# Reading the interface of a minibinder with a MaoC/PaaZ domain protein

The target is a MaoC/PaaZ C-terminal domain-containing protein from Bacillales: MGIESKTLLNKEIPKLVKESITQVQLVKYAGASGDYNRIHIDEEFAKNTPLKGTIAHGMLSMGFLGQYLDKIAGDVYDVKNFKVRFRSMVRPGDTITCIAEVLNGDHQEISLELKALNQYNDTVISGNAVLLVKE

The starting design is a 94-residue minibinder: MLEKEARLFSKKLNVELTLKIRAKDQDDIEVDVEADKGYRASVKWIYTSTLEDGTEAQYWVATIMDKDDEQVFVLVFFIVVKDGEITVKQLENN

The predicted pose of the binder on its target:
């Protein structure tokens, strides 16, 4: 069936709740990315800087919305024009909830607004994307 | 292309950093850094915040390394590019 995007246009998009961010997760990402700045991996160092503690790498944080967008797109859509902007730092202990809202669209193309929220309902990452029906 | 030179200072290390900033606009900013007294430094963007008036500020860290390449301190600063002007401010270090 040519996907009309009825399900996305006519119903709420499920949230994605990430488990609490851990210091170990940040260390693992440092190894994977090659970014070993002590502000990400060394709690004693980081807490004695103006940052007052370790923070997640920007690219790790952006991945939350990317993962969410992939789940939304599934096998139905290609992702186009995905853009993200950091709004606030993400730290160990934070719980991240990703949400999406359909801005507009038709049977071929859906525009989304995306947000990652922390446990205080602060937007830590915002984004926009366009989904195109594959076939 | 806008250009600006700015200074950051670490009280803890008694070290001055010189930033050289080049920007076409708020979304196209390059920063180079040098440190005095035999230290080295590198810079990295960390996030962008929107101020009350809608102006965007880019937040950056300057990581200071000693002669053995050990990371010994971090300074935080922000950059605003607006109305043909680059503004740079260091967050207070303790």
């Amino acid at each position: 069936m040519g996907i009309e995007s009825k399900t996305l246009l006519n119903k709420e998009i499920p949230k994605l709740v990430k488990e609490s961010i851990t210091q170990v997760q940040l260390v693992k990402y440092a190894g994977a990315s090659g970014d070993y700045n002590r502000i990400h991996i060394d709690e004693e160092f980081a807490k004695n800087t103006p940052l007052k503690g370790t923070i997640a790498h920007g690219m790790l944080s952006m991945g939350f919305l990317g993962q969410y967008l992939d789940k939304i797109a599934g096998d139905v859509y290609d992702v186009k024009n995905f853009k993200v902007r950091f709004r606030s730092m993400v730290r160990p202990g934070d719980t991240i909830t990703c949400i999406a809202e359909v801005l507009n669209g038709d049977h071929q193309e859906i525009s989304l607004e995306l947000k990652a929220l922390n446990q205080y309902n602060d937007t830590v990452i915002s984004g926009n994307a366009v989904l195109l029906v594959k076939e | 292309m806008l250009e600006k030179e700015a200074r950051l200072f670490s009280k803890k290390l008694n070290v001055e950093l010189t930033l050289k900033i080049r920007a076409k606009d708020q979304d196209d900013i390059e920063v180079d850094v040098e440190a005095d007294k035999g230290y080295r430094a590198s810079v990295k963007w960390i996030y962008t915040s929107t101020l009350e008036d809608g102006t965007e500020a880019q937040y950056w860290v300057a990581t200071i390394m000693d002669k053995d390449d050990e990371q010994v301190f971090v300074l935080v600063f922000f950059i605003v590019v607006k109305d043909g002007e680059i503004t740079v401010k260091q967050l207070e270090n303790n």

The site has two main parts. One runs from target Asp35 to His57, with polar Asn37 and Arg38 beside a largely hydrophobic patch of Ile39, Phe45, Thr49, Pro50 and Leu51. The other is the strand and loop from Arg85 to Met89. The binder faces them with its fourth, fifth and sixth strands and nearby loops.

All structures and outcomes here are computed, with each mutation's effect inferred from a predicted complex rather than measured. Each candidate is compared with the working design, the best so far.

## Val72→Leu

Once Val72→Leu is made, the predicted interaction is essentially preserved. Either side chain, on the binder's sixth strand, only grazes target Phe45, so the extra carbon apparently finds little to bury. Valine stays.

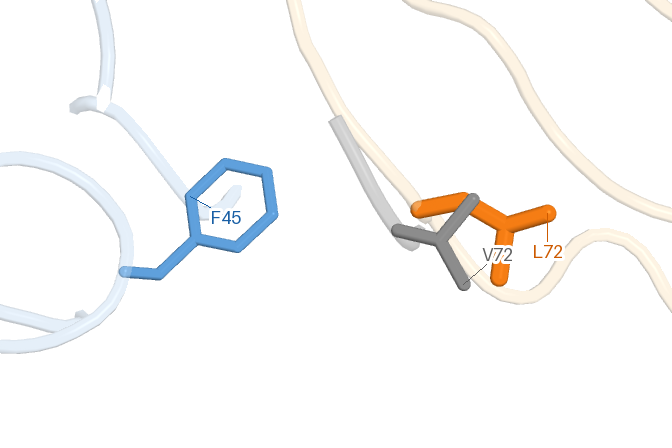
Val72→Leu beside target Phe45, with the old side chain gray, the new one orange and target residues blue. Here and below, any dashes link polar atoms that lie close in one sampled model; a bond that most other predictions lack is treated as absent in the text.

## Lys44→Glu

On this prediction, Lys44→Glu would leave binding about the same. The fourth-strand lysine forms a salt bridge with target Asp35 and a hydrogen bond to His40, whereas glutamate puts a like charge near Asp35. Tolerating that reversal suggests the bridge contributes little overall. Lysine is retained.

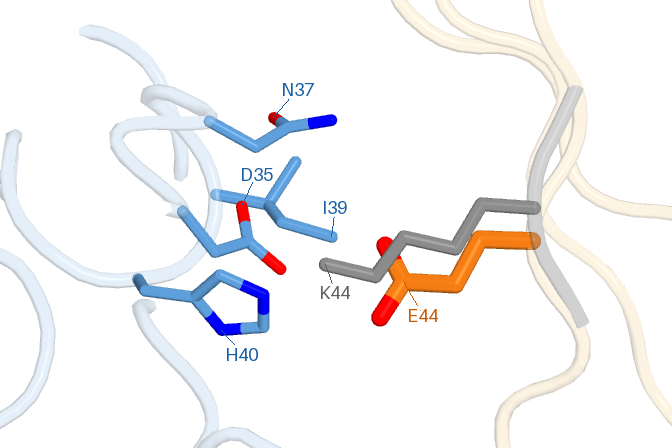
Lys44→Glu with target Asp35, Asn37, Ile39 and His40.

## Glu30→Phe

According to the prediction, the Glu30→Phe variant binds much like the working design. Neither residue at this third-strand position makes a lasting target contact, and the mutation is left behind.

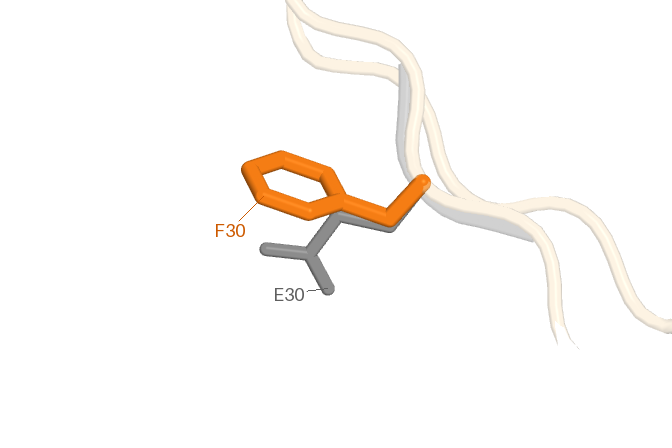
Glu30→Phe, with no target residue close enough to draw.

## Val74→Phe

The predicted effect of Val74→Phe on binding is severely detrimental. From the sixth strand, valine nestles against target Ile39, Phe45 and Thr49. With phenylalanine the binder cannot be placed reliably, probably because the ring is too large for that space. Valine remains.

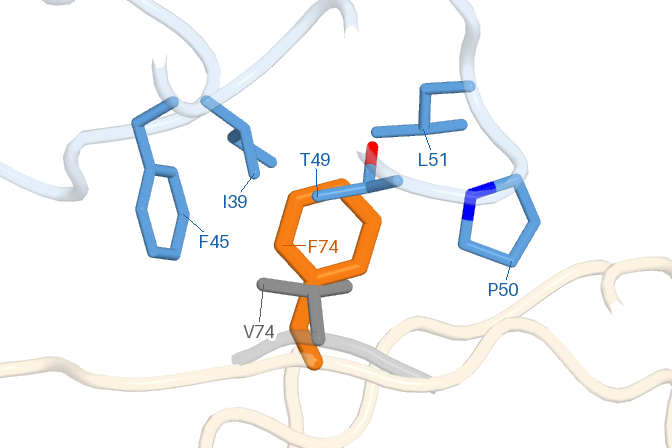
Val74→Phe laid onto the working design's pose, with target Ile39, Phe45, Thr49, Pro50 and Leu51.

## Glu92→Asp

With Glu92→Asp in place, the modelled interaction holds about level. Both acidic residues merely brush target Pro50 from a binder loop, so shortening the side chain changes little. Glutamate stays.

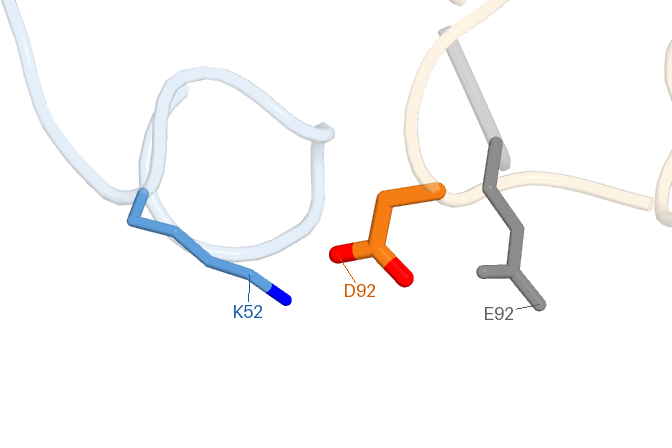
Glu92→Asp near target Lys52.

## Asp27→Arg

On this prediction, Asp27→Arg would weaken binding. The loop aspartate pairs with target Arg85, while the arginine variant has no dependable pose. Replacing a salt bridge with two facing positive charges is the likely problem, and aspartate is kept.

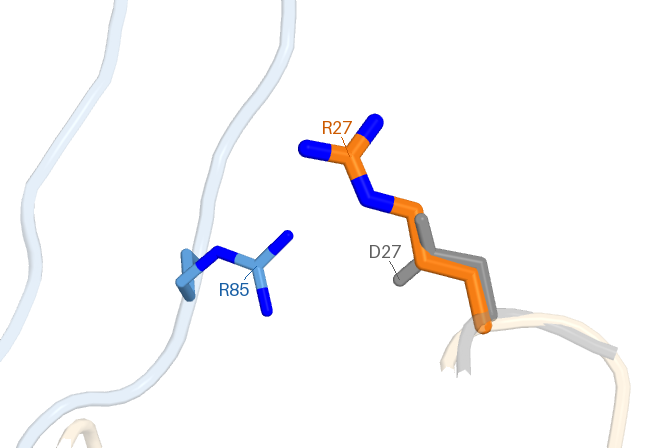
Asp27→Arg laid onto the working design's pose, beside target Arg85.

## Lys44→Gln

The Lys44→Gln variant is predicted to bind about as well as the working design. Glutamine trades lysine's contacts with target Asp35 and His40 for a hydrogen bond to Asn37. Positive, negative and neutral side chains thus fare alike here, and lysine stays.

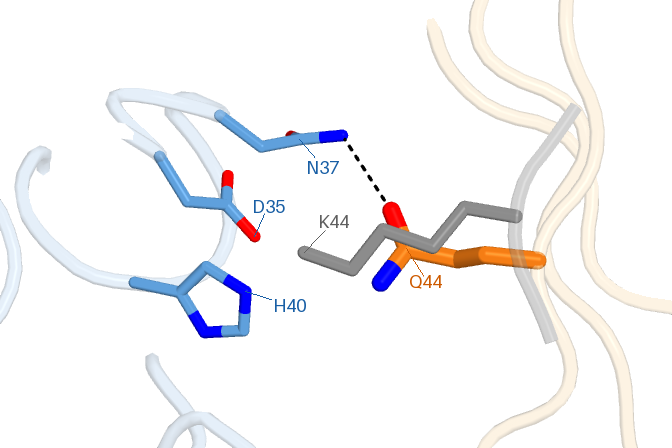
Lys44→Gln with target Asp35, Asn37 and His40.

## Ser49→Pro

The computed effect of Ser49→Pro on binding is favorable. This loop serine has no steady target contact, and proline only skims target Arg87. Nearby, however, binder Ile46 now packs against target Ile55, and the backbone of binder Thr48 hydrogen-bonds to Arg87. Proline restricts backbone rotation, so it may hold this segment in a shape that suits the target. The mutation joins the working design.

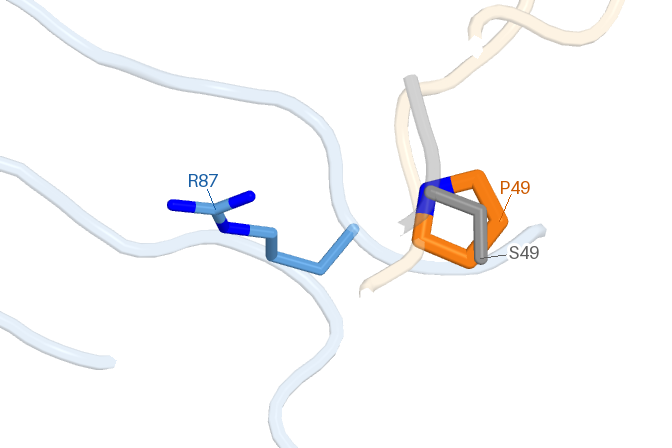
Ser49→Pro beside target Arg87.

## Tyr47→Gly

Once Tyr47→Gly is made, the predicted interaction is undermined. The fourth-strand tyrosine lies across target Phe86, Arg87, Ser88 and Met89. Glycine hardly reaches Phe86, and the hydrogen bond from binder Thr48 to Arg87 disappears too. The ring seems both to supply packing and to steady its neighbor, and it stays.

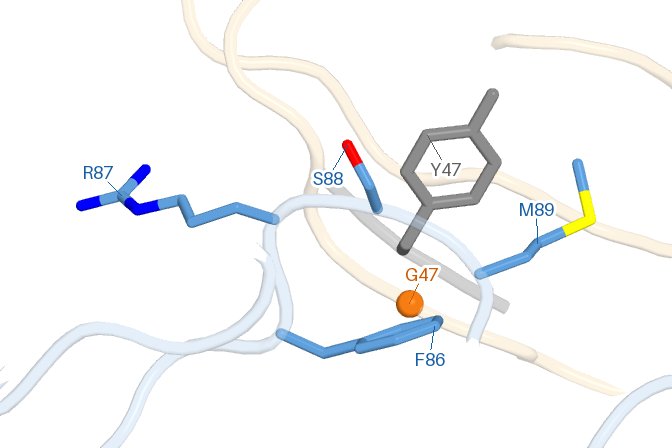
Tyr47→Gly with target Phe86, Arg87, Ser88 and Met89.

## Gln71→Asn

On this prediction, Gln71→Asn would make binding weaker. The loop glutamine rests against target Asn37 and Arg38 and shares hydrogen bonds with Arg38 that involve each residue's backbone. Asparagine keeps the Arg38 contacts but loses the packing against Asn37, suggesting that it is one carbon too short. Glutamine is retained.

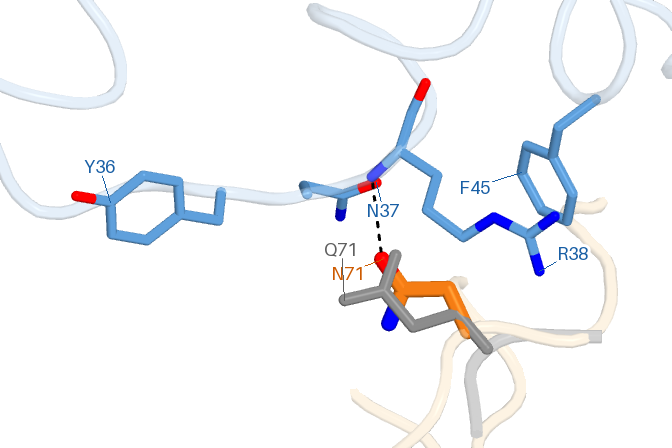
Gln71→Asn with target Tyr36, Asn37, Arg38 and Phe45.

## Val74→Trp

According to the prediction, the Val74→Trp variant binds far worse than the working design. Valine's fit against target Ile39, Phe45 and Thr49 gives way to an uncertain placement of the binder. As with phenylalanine, crowding is the natural inference, and valine stays.

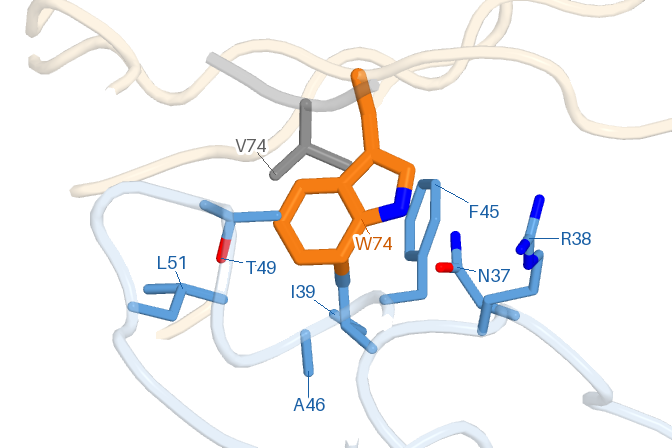
Val74→Trp laid onto the working design's pose, among target residues including Ile39, Phe45 and Thr49.

## Gln71→Ala

The modelled effect of Gln71→Ala on binding is detrimental. Alanine still touches target Arg38 and hydrogen-bonds to it through the binder's backbone, but loses the bond to Arg38's backbone and the packing against Asn37. Both shorter replacements give up Asn37, which argues that reach matters. Glutamine remains.

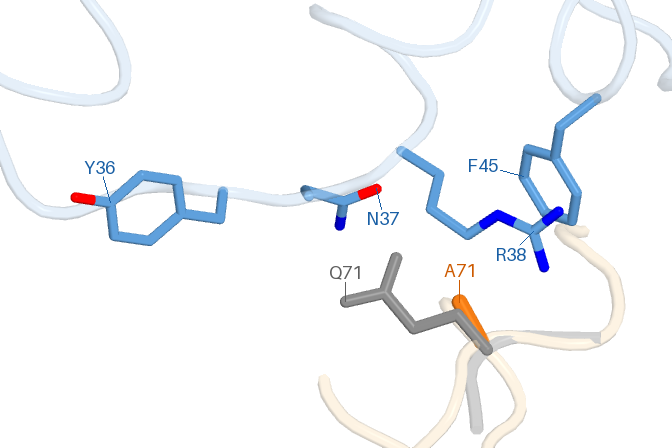
Gln71→Ala with target Tyr36, Asn37, Arg38 and Phe45.

## Phe73→Gln

Once Phe73→Gln is made, the predicted interaction is strengthened. In the working design this sixth-strand ring only grazes target Phe45 and Asn48, and glutamine just brushes Phe45. The gains lie elsewhere: binder Gln71 hydrogen-bonds to the backbone of target Tyr36, and binder Leu91 meets target Pro50. Removing an underused ring may let the surfaces settle together. This mutation is carried forward.

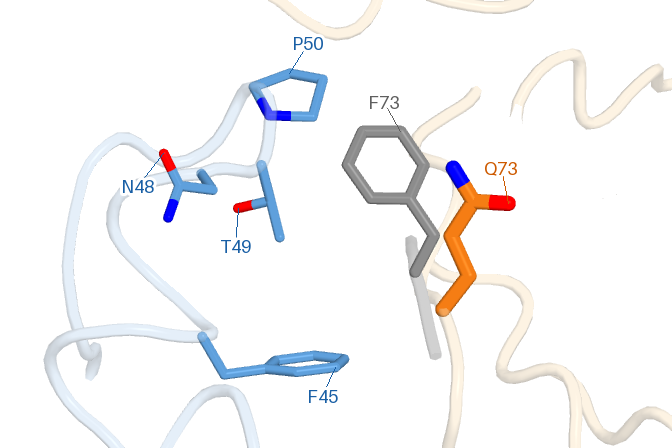
Phe73→Gln with target Phe45, Asn48, Thr49 and Pro50.

## Tyr47→Asp

On this prediction, Tyr47→Asp would loosen binding. Aspartate contacts target Ser88 and Met89 and hydrogen-bonds to their backbones, but gives up tyrosine's packing against Phe86 and Arg87. The new bonds apparently cannot repay the lost ring surface, so tyrosine stays.

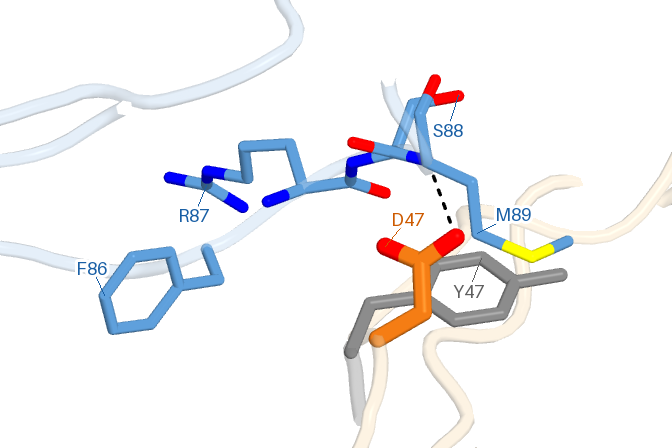
Tyr47→Asp with target Phe86, Arg87, Ser88 and Met89.

## Glu92→Phe

The Glu92→Phe variant is predicted to bind much worse than the working design, and is dropped. Glutamate makes only glancing contact with target Pro50, yet phenylalanine leaves no trustworthy pose. The contacts do not explain so large a loss.

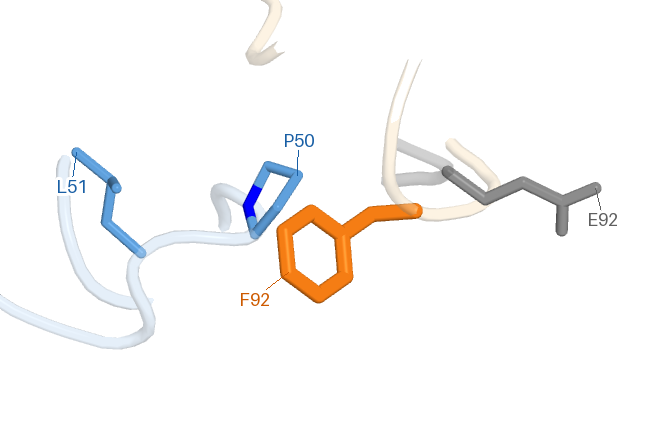
Glu92→Phe laid onto the working design's pose, near target Pro50 and Leu51.

## Tyr47→Phe

The computed effect of Tyr47→Phe on binding is roughly neutral. Phenylalanine covers the same stretch as tyrosine, target Phe86 to Met89. Taken with glycine and aspartate, this points to the ring as the useful part and the hydroxyl as dispensable. The working design keeps tyrosine.

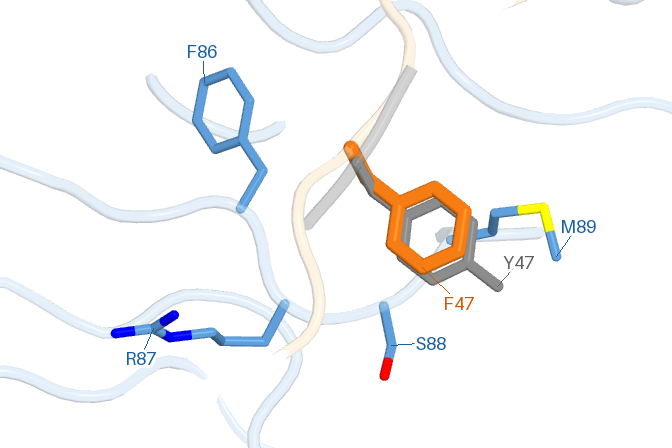
Tyr47→Phe with target Phe86, Arg87, Ser88 and Met89.

## Val76→Ala

With Val76→Ala in place, the predicted interaction is badly undermined. The sixth-strand valine presses against target Pro50 and Leu51, whereas the alanine variant cannot be positioned with confidence. Losing two methyl groups probably leaves a gap in the hydrophobic packing. Valine is kept.

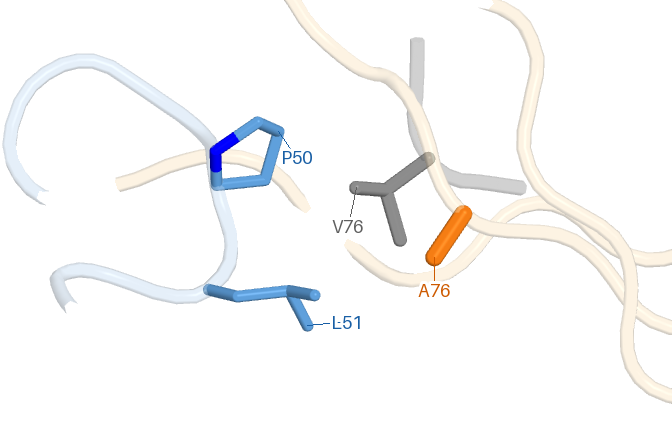
Val76→Ala beside target Pro50 and Leu51.

## Trp45→Phe

On this prediction, Trp45→Phe would make binding stronger. The binder's fourth-strand tryptophan packs against target Phe86, which the smaller ring scarcely touches, but neighboring binder Ile46 gains contact with target Met89. Less bulk may allow the strand to seat better. The mutation enters the working design.

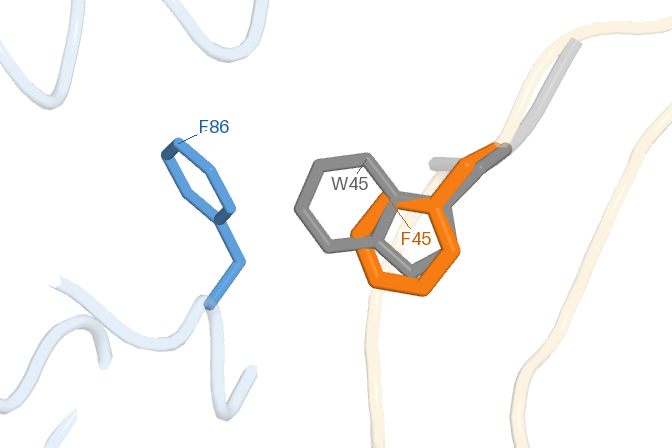
Binder Trp45→Phe beside target Phe86.

## Val74→Lys

According to the prediction, the Val74→Lys variant binds far worse than the working design. It yields no reliable pose, presumably because a long, charged side chain fits poorly where valine meets target Ile39, Phe45 and Thr49. Every replacement tried here is larger than valine, which stays.

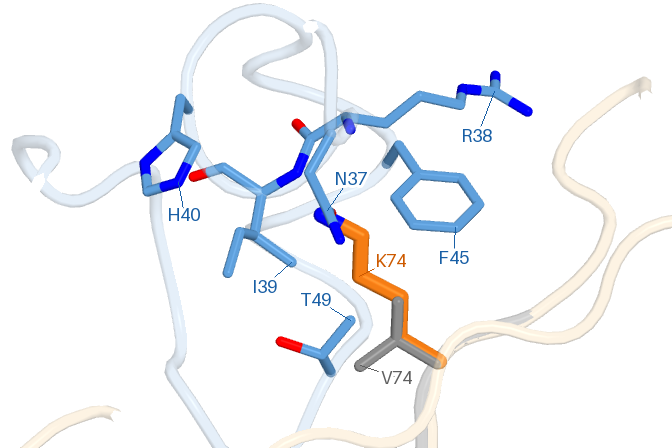
Val74→Lys laid onto the working design's pose, among target residues including Ile39, Phe45 and Thr49.

## Trp45→Phe + Ser49→Pro + Phe73→Gln

The best design overall carries these three mutations: MLEKEARLFSKKLNVELTLKIRAKDQDDIEVDVEADKGYRASVKFIYTPTLEDGTEAQYWVATIMDKDDEQVQVLVFFIVVKDGEITVKQLENN

It is predicted to bind far better than the start, with a confidently modelled interface. In this complex, binder Thr48 makes a backbone-to-backbone hydrogen bond with target Phe86, and binder Glu56 forms salt bridges with target Arg85 and Arg87. None of the three new side chains is a major contact itself, so their benefit appears to be indirect.

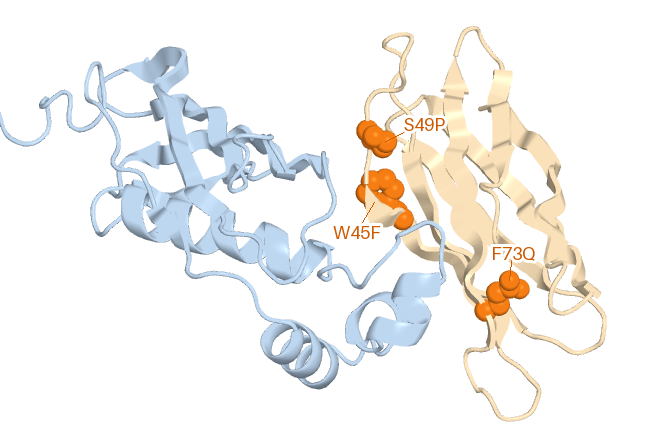
The whole final complex, with the target pale blue, the binder pale orange and side chains that differ from the start as orange spheres.

## What this target wants from a binder

The predictions favor compact, branched hydrophobic residues against the target's Ile39 to Leu51 patch, namely valine at binder positions 74 and 76. They also favor an aromatic ring at 47 across target Phe86 to Met89, a glutamine at 71 that reaches target Asn37 and Arg38, and aspartate at 27 opposite target Arg85. Around these anchors they prefer binder Phe45, Pro49 and Gln73, while positions 30, 44 and 72 tolerate the substitutions tried.

They disfavor large rings or lysine at 74, trimming 71 or 76, removing the ring at 47, arginine at 27 and phenylalanine at 92, where either acidic residue serves.